Antibody swaps against a DUF6036 domain-containing protein

The target, a DUF6036 domain-containing protein from Bacillota: MLEYESTIISPKYKERAIKLNKFRYLNVYLLSPEDIIVSKIIRLEQKDIEDIDELIEIADKELINQIIDEVLLRDDLYESKKNQFIKRLPQFKERYYV

The starting antibody Fv, numbered sequentially along each chain: VH: EVQLQQSGPELVKPGASVKMSCKASGYTYTNFVMHWNKQSHGKSLEWIGYIILNSGKLGYNHKFKGKATLTVDKSSSTAYMDVRTLTSEDSAVYYCGRLFRSPNSYWGQGTTLTVSS VL: DVLMTQTPLSLPVSLGDQASISCRSSQTYPDENLQLLVEWYLQKPGQSPKLLIYKNSNRASGVPDRFSGSGSGTDFTLKISRVEAEDLGVYYCFQSRPSRSTFGGGTKLEIK

Folding the sequences together gives this model.
């Protein structure tokens, strides 16, 4: 499962998450497509690229930019992780027309 | 199934402008990237630019900046291309298409533009 | 700008021959984890182009397995293991980047 502190995600991810009641008797939440995409930017390995390629077709690109800004405003990230995320942003945005 | 229906052929005089259309239907994408391409008779394909139907975000091949203008009507899912200051070199078939990174590509049938004195 | 240099310009073959078409890009992504995404199209006379290969090596829907794509970095290849009459026409490589998308110059596959 996701550890918020070690994962590059927006602190507002639950506001967009979908609660799944249909398949289980437990409270299960799925991240929005946009939150999932942003969570994969820092690593951006082949599996992440495959996941983003699939999700980008249905994603709201303005929301992706909003979520990126929310991540950049976090004050609890290690500087090395934040810097790596920032380093990857230009090529991510160019590849996916964001 | 996605379908792209382009406007009909155009015969115009040099110096005029023309606006052609491409109507998209049968898609569920929120981010439909529409590409425009030019093919002069007997020549290779040239990429003109893209426009995203939802947002109007666009980009041009530098060669076509100032020559072609891309717009979209979001409510009708229709992309437009305006080609200005026509010369005989603009005579071509113009295609709209969804060419991008998927197991299916979708091309309009082409709009033939003839610029003749 | 990204230039796609496609060779050869004309490729005469006999039916049943193996064919190989090359595209070379002048640039790739600066990020080492990203690759150019190349598509291959076949255009027959009087028709819109038809997708054969997307994302460098994946066959499009309905494309026979005699077509294969390969390549990474700046060098990309389309191969046809056994040319059939329906394969004749002009082949184009295409790479897509915002404001930098480019077709290759085309390769005419024709009978000797």
């Amino acid at each position: 499962m996701l550890e918020y502190e070690s994962t590059i995600i927006s602190p507002k991810y639950k506001e967009r998450a979908i609660k799944l009641n249909k398949f289980r008797y437990l409270n299960v939440y799925l991240l929005s497509p946009e939150d999932i995409i942003v969570s994969k930017i820092i690593r951006l390995e082949q599996k992440d690229i495959e996941d983003i390629d699939e999700l980008i077709e249905i994603a709201d690109k303005e929301l992706i930019n909003q979520i990126i800004d929310e991540v950049l405003l976090r004050d609890d990230l290690y500087e090395s992780k934040k810097n790596q995320f920032i380093k990857r942003l230009p090529q991510f945005k160019e590849r996916y027309y964001v | 199934e996605v379908q792209l229906q382009q406007s009909g052929p155009e015969l115009v005089k040099p110096g005029a402008s023309v606006k052609m259309s491409c109507k998209a239907s049968g898609y569920t994408y929120t981010n439909f990237v529409m590409h425009w391409n030019k093919q002069s008779h007997g020549k290779s394909l040239e990429w003109i630019g893209y426009i995203i139907l939802n947002s109007g975000k666009l980009g041009y091949n530098h060669k076509f900046k100032g020559k072609a203008t891309l717009t979209v009507d979001k409510s009708s899912s229709t992309a437009y291309m305006d080609v200005r200051t026509l010369t005989s070199e603009d005579s071509a078939v113009y295609y709209c298409g969804r060419l991008f990174r998927s197991p299916n590509s979708y091309w309009g049938q082409g709009t033939t533009l003839t610029v003749s004195s | 700008d990204v230039l796609m240099t496609q060779t050869p310009l004309s490729l005469p073959v006999s039916l049943g021959d193996q064919a190989s078409i090359s595209c070379r890009s002048s640039q790739t992504y600066p990020d080492e984890n990203l690759q150019l995404l190349v598509e291959w199209y076949l255009q027959k006379p009087g028709q819109s182009p038809k997708l054969l290969i997307y994302k460098n090596s994946n066959r499009a829907s309905g494309v026979p397995d005699r077509f294969s794509g390969s390549g990474s970095g700046t060098d990309f290849t389309l191969k046809i293991s056994r040319v059939e009459a329906e394969d004749l026409g002009v082949y184009y490589c295409f790479q897509s980047r915002p404001s930098r998308s480019t077709f290759g110059g085309g390769t005419k596959l024709e009978i000797k």

Every structure and outcome here is a computational prediction, not a measurement.

Trial 1 swaps T to R at heavy 30, K to M at heavy 57, R to Y at heavy 98 and S to L at light 101. Heavy T30 hydrogen-bonds to target I58's backbone, and heavy R98 salt-bridges target E57. Heavy K57 grazes target Y97 and V98, and light S101 grazes Y97. The variant ranks lower than the starting template and has no reliable placement. Losing the salt bridge may contribute.

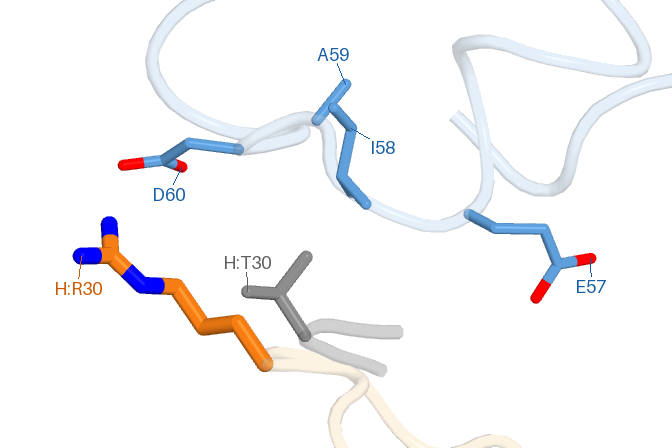
T to R at heavy 30, overlaid on the template's pose, with the old side chain gray, the new orange and target E57, I58, A59 and D60 blue. The close-ups each come from a single predicted structure, whose polar contacts are dashed; the text goes by what most predictions agree on, which may be fewer bonds.

Trial 2 swaps Y to E at heavy 50, which rests on target Y97, and R to N at heavy 101, which contacts target R95 and hydrogen-bonds to its backbone. A predicted loss follows, with the pose uncertain. A carboxylate probably replaces an aromatic partner poorly, though either swap could be responsible.

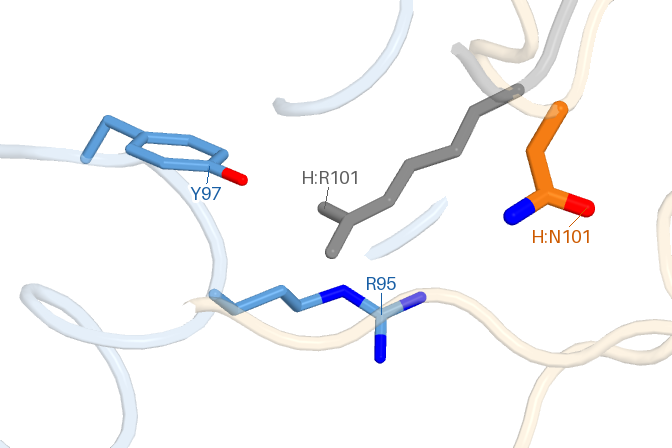
R to N at heavy 101, with target R95 and Y97.

Trial 3 swaps F to G at heavy 100, against target Y97, and L to F at light 34, among target L44, I49, Q91 and R95. The ranking is about level, and the template stays. Heavy G100 makes no lasting contact, light F34 trades target I49 for F92, and heavy K57 settles against Y97. These changes may offset one another.

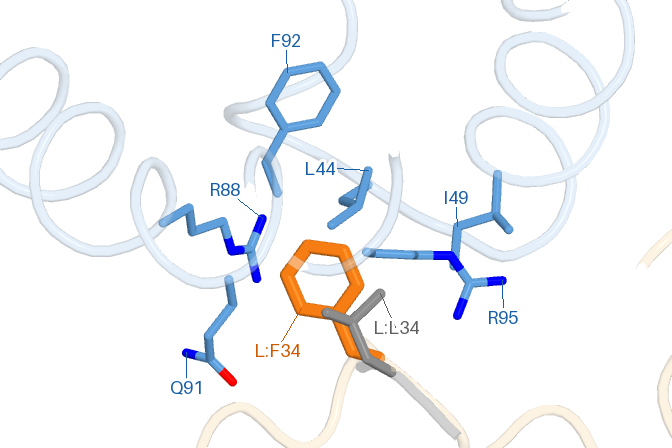
L to F at light 34, with target L44, I49, Q91, F92 and R95.

Trial 4 swaps N to S at heavy 31 and L to W at light 34. Heavy N31 touches target K61 and hydrogen-bonds to the I56 and A59 backbones; light L34 meets target L44, I49, Q91 and R95. The pair ranks higher and becomes the template. Heavy S31 keeps only K61, while light W34 leaves I49 and hydrogen-bonds to Q91. Heavy T30 now meets target A59 and D60, and heavy H35 meets Y97, but light N33 loses its backbone bonds. The gain may reflect this broader resettling, and neither swap can claim it alone.

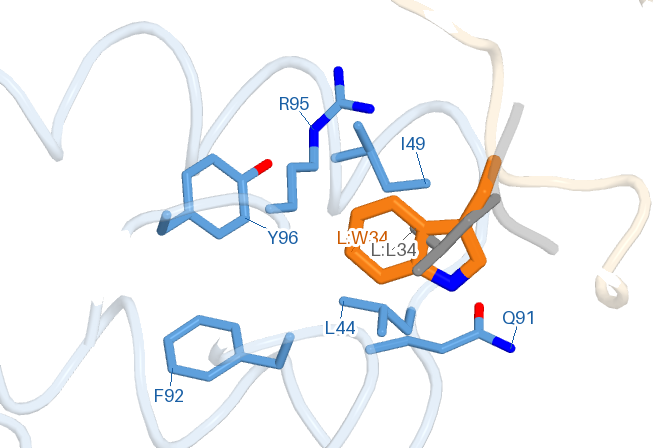
L to W at light 34, with target L44, I49, Q91 and R95.

Trial 5 swaps N to Y at heavy 54, which brushes target E62, and S to Q at light 99, which has no steady partner. The predicted loss is large, and the pose is unresolved. Such sparse contacts do not explain it.

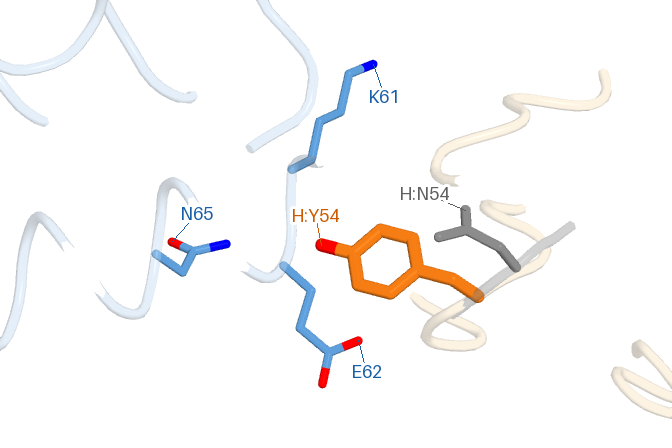
N to Y at heavy 54, with target K61, E62 and N65.

Trial 6 swaps K to E at heavy 57, F to Y at heavy 100, R to H at heavy 101 and W to F at light 34. In order, the old residues touch target V98, Y97, R95 and the patch around Q91. This variant ranks far lower and cannot be placed reliably. Reversing a charge or losing heavy R101's backbone bond could be the cost.

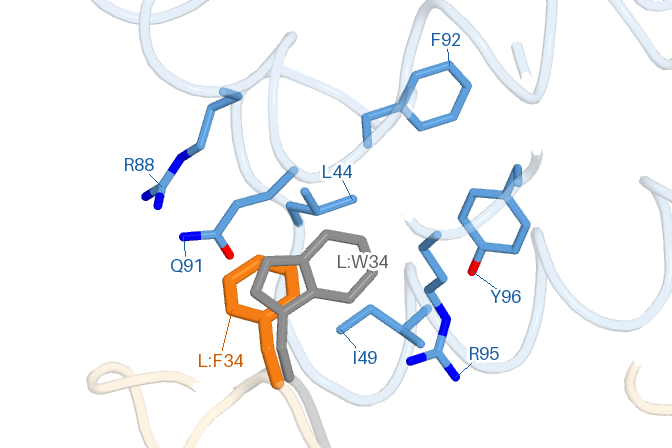
W to F at light 34, overlaid on the template's pose, with target L44, Q91 and R95.

Trial 7 swaps P to K at light 30, now without a steady partner, and R to H at light 97, which salt-bridges target E94. The result is a large predicted loss, with no dependable pose. Shorter, mostly neutral histidine would struggle to keep that bridge, and removing proline may loosen its loop.

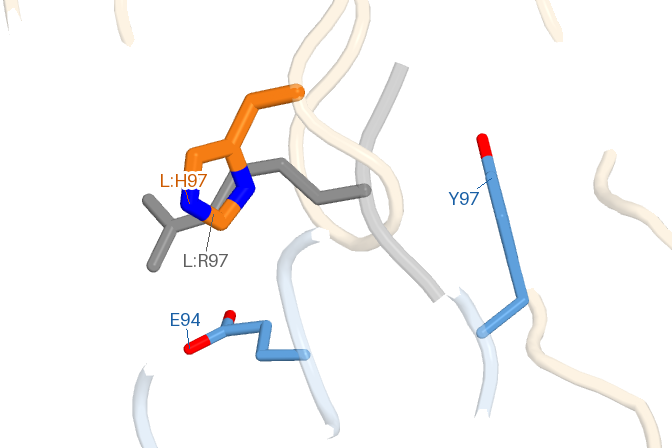
R to H at light 97, with target E94 and Y97.

Trial 8 swaps N to G at heavy 54, which skims target E62, and S to F at light 96, which skims target Y97. It ranks much lower, and its placement is unclear. Altered loop shape or crowding is possible, but the contacts give no answer.

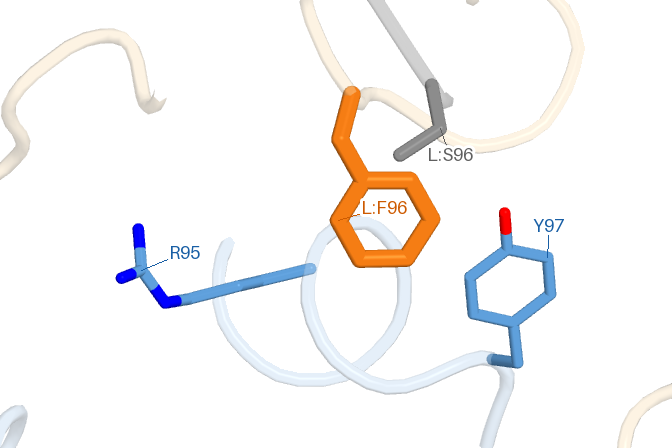
S to F at light 96, with target R95 and Y97.

Trial 9 swaps only T to K at heavy 30, beside target A59 and D60. A predicted gain makes this the template. The lysine keeps the same neighbors, and its charge may suit acidic D60, though no salt bridge appears. Arginine here came with other swaps in trial 1, so that loss does not settle the role of charge.

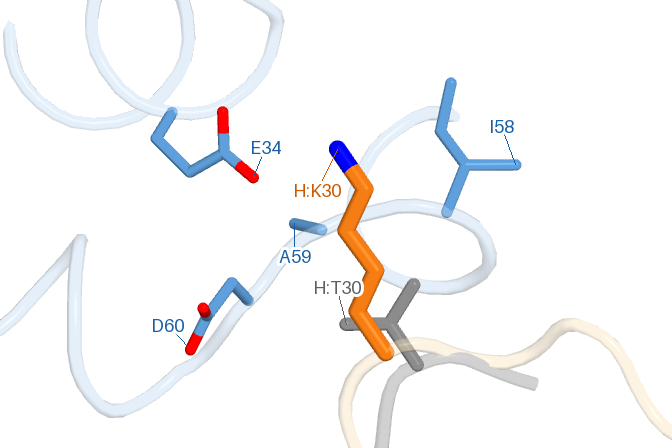
T to K at heavy 30, with target E34, I58, A59 and D60.

Trial 10 swaps W to F at light 34, which now touches target L44, I49, Q91, F92, R95 and Y96 and hydrogen-bonds to Q91. The ranking is essentially unchanged, so the template stands. Phenylalanine gives up F92, Y96 and the hydrogen bond. Covering the remaining, partly hydrophobic patch seems sufficient.

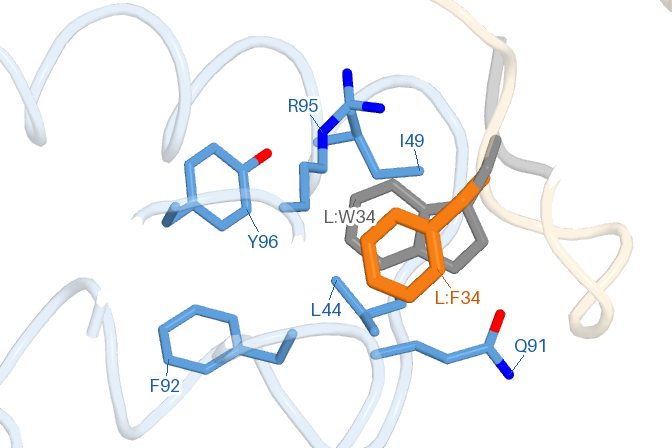
W to F at light 34, with target L44, I49, Q91, F92, R95 and Y96.

Trial 11 swaps S to E at heavy 102, D to W at light 31, W to F at light 34 and R to G at light 100. Heavy S102 grazes target E57, light D31 touches Q91, light W34 covers the patch beside it, and light R100 grazes E94. The combination ranks higher and is the new template. Light W31 spreads across target L44, R88 and Q91, light F34 sits as in trial 10, and light G100 has no stable contact. New hydrogen bonds join light N33, R97 and S99 to target L44, Y97 and E94, respectively. The added packing and bonds plausibly outweigh putting heavy E102 near like-charged target E57, but the gain belongs to the set.

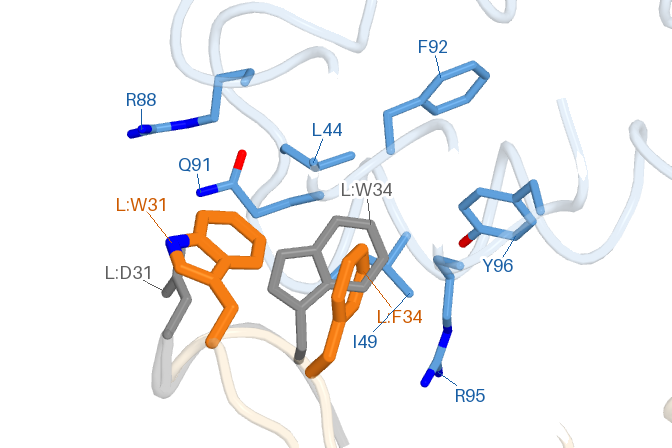
W to F at light 34 and D to W at light 31, with target L44, I49, R88, Q91 and R95.

Trial 12 swaps Y to K at heavy 50, against target Y97, and Y to F at light 29, at the edge of target E94 and R95. The variant ranks far lower, with no trustworthy pose. As in trial 2, replacing the ring beside Y97 with a charge is a suspect.

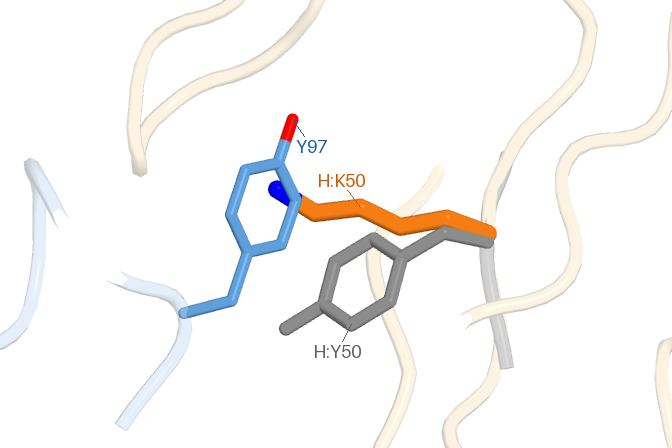
Y to K at heavy 50, overlaid on the template's pose, with target Y97.

Trial 13 swaps S to G at heavy 31, which now lies against target K61 and hydrogen-bonds to its backbone. This brings a predicted loss. Glycine only brushes target A59 and K61, and although heavy Y29 and light W31 find new neighbors, contacts with target V98, R88 and Y97's backbone disappear. Serine's hydroxyl probably helps anchor this loop.

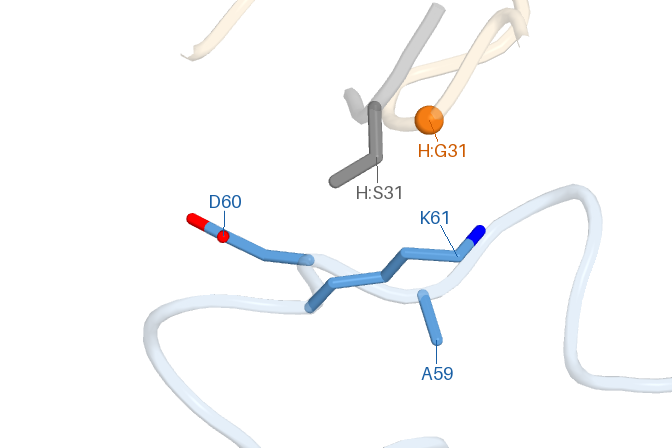
S to G at heavy 31, with target A59, D60 and K61.

Trial 14 swaps V to W at heavy 33, which rests against target Y97. On its own, this gives a large predicted loss and an uncertain pose. The indole is probably too bulky for the space around Y97.

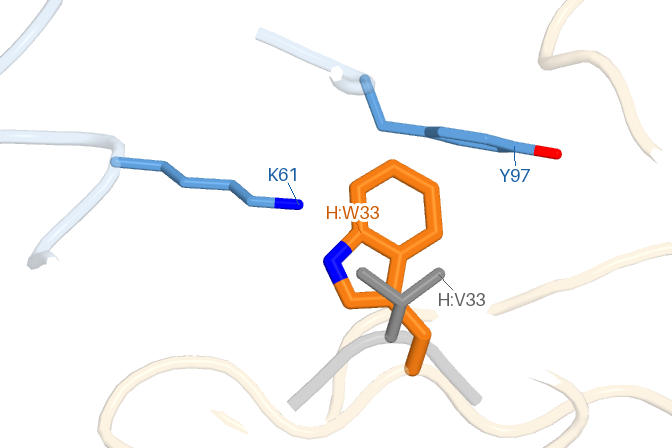
V to W at heavy 33, with target K61 and Y97.

Trial 15 swaps S to I at heavy 31, Y to M at heavy 50, S to A at heavy 55 and P to K at light 98. Heavy S31 bonds to target K61, heavy Y50 meets Y97, heavy S55 meets E62, and light P98 meets E94 and Y97. The design ranks much lower and finds no clear placement. Disturbing both the K61 bond and Y97's surroundings may be too much.

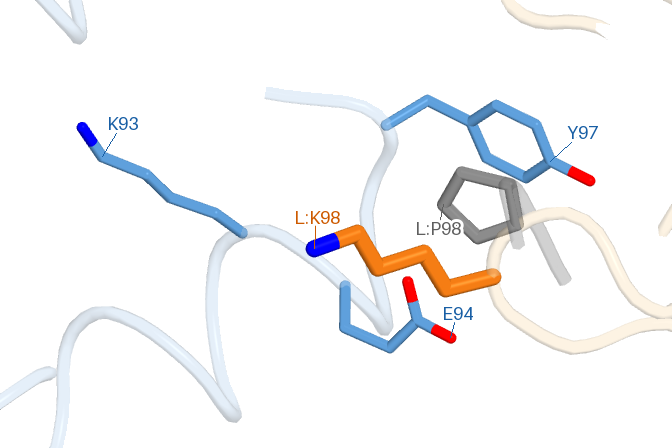
P to K at light 98, overlaid on the template's pose, with target K93, E94 and Y97.

Trial 16 swaps S to D at heavy 31, S to Y at heavy 55, Y to R at light 29 and L to I at light 37. In order, the old residues bond to target K61, touch E62, graze E94 and R95, and touch R95. The variant ranks lower. Heavy D31 keeps the K61 bond but sits near acidic target D60, while heavy Y55 adds target K61 and a hydrogen bond to N65. Light I37 keeps R95, light R29 has no steady partner, and light Q35 loses its bond to R95. Repulsion and the lost bond may outweigh the additions.

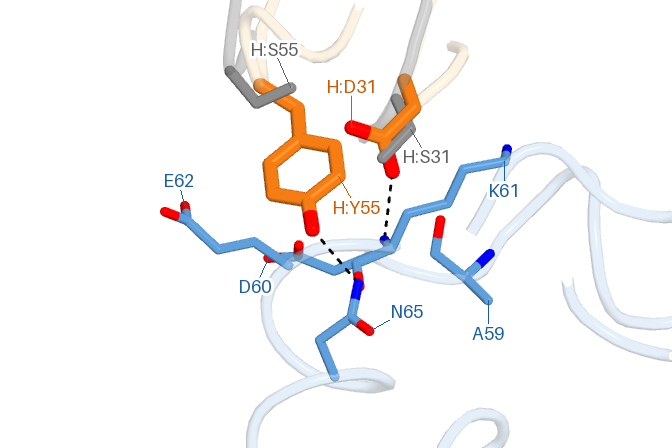
S to D at heavy 31 and S to Y at heavy 55, with target D60, K61, E62 and N65.

The best design is the trial 11 template, carrying heavy K30, S31 and E102 and light W31, F34 and G100. It ranks far higher than the start, and its predicted interface is moderately confident.

Its sequence: VH: EVQLQQSGPELVKPGASVKMSCKASGYTYKSFVMHWNKQSHGKSLEWIGYIILNSGKLGYNHKFKGKATLTVDKSSSTAYMDVRTLTSEDSAVYYCGRLFREPNSYWGQGTTLTVSS VL: DVLMTQTPLSLPVSLGDQASISCRSSQTYPWENFQLLVEWYLQKPGQSPKLLIYKNSNRASGVPDRFSGSGSGTDFTLKISRVEAEDLGVYYCFQSRPSGSTFGGGTKLEIK

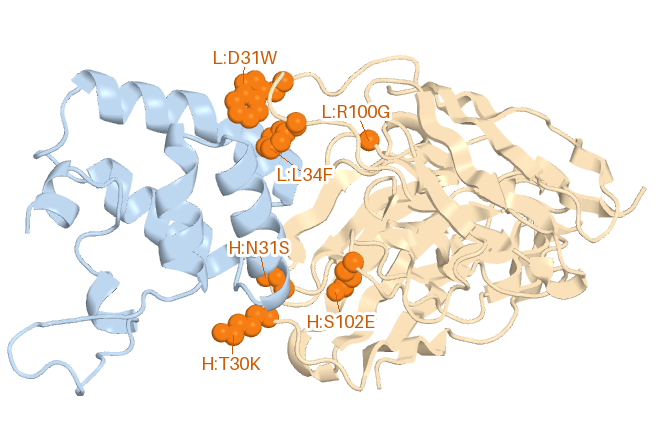
The final complex, with the target pale blue, the binder pale orange and side chains changed from the start as orange spheres.

Against this target, the predictions favor surrounding Y97 with compact heavy V33 and the rings of heavy H35, Y50 and F100 and light P98, although F100's necessity is unproven. The target's L44, I49, Q91 and R95 patch accepts either F or W at light 34, with light W31 extending the cover to R88. Along target A59 to K61, the preference is for lysine at heavy 30 and a small hydrogen-bonding serine at heavy 31. The best design also retains salt bridges from heavy R98 to target E57 and light K55 to target D53, and hydrogen bonds from heavy R101 and light Q35 to target R95.

The clearest things to avoid are tryptophan's bulk at heavy 33 and glycine at heavy 31. Charges at heavy 50, an acid near target D60, and replacements of heavy R98, heavy R101 or light R97 also accompany predicted losses, but only alongside other swaps, so those cautions are less certain.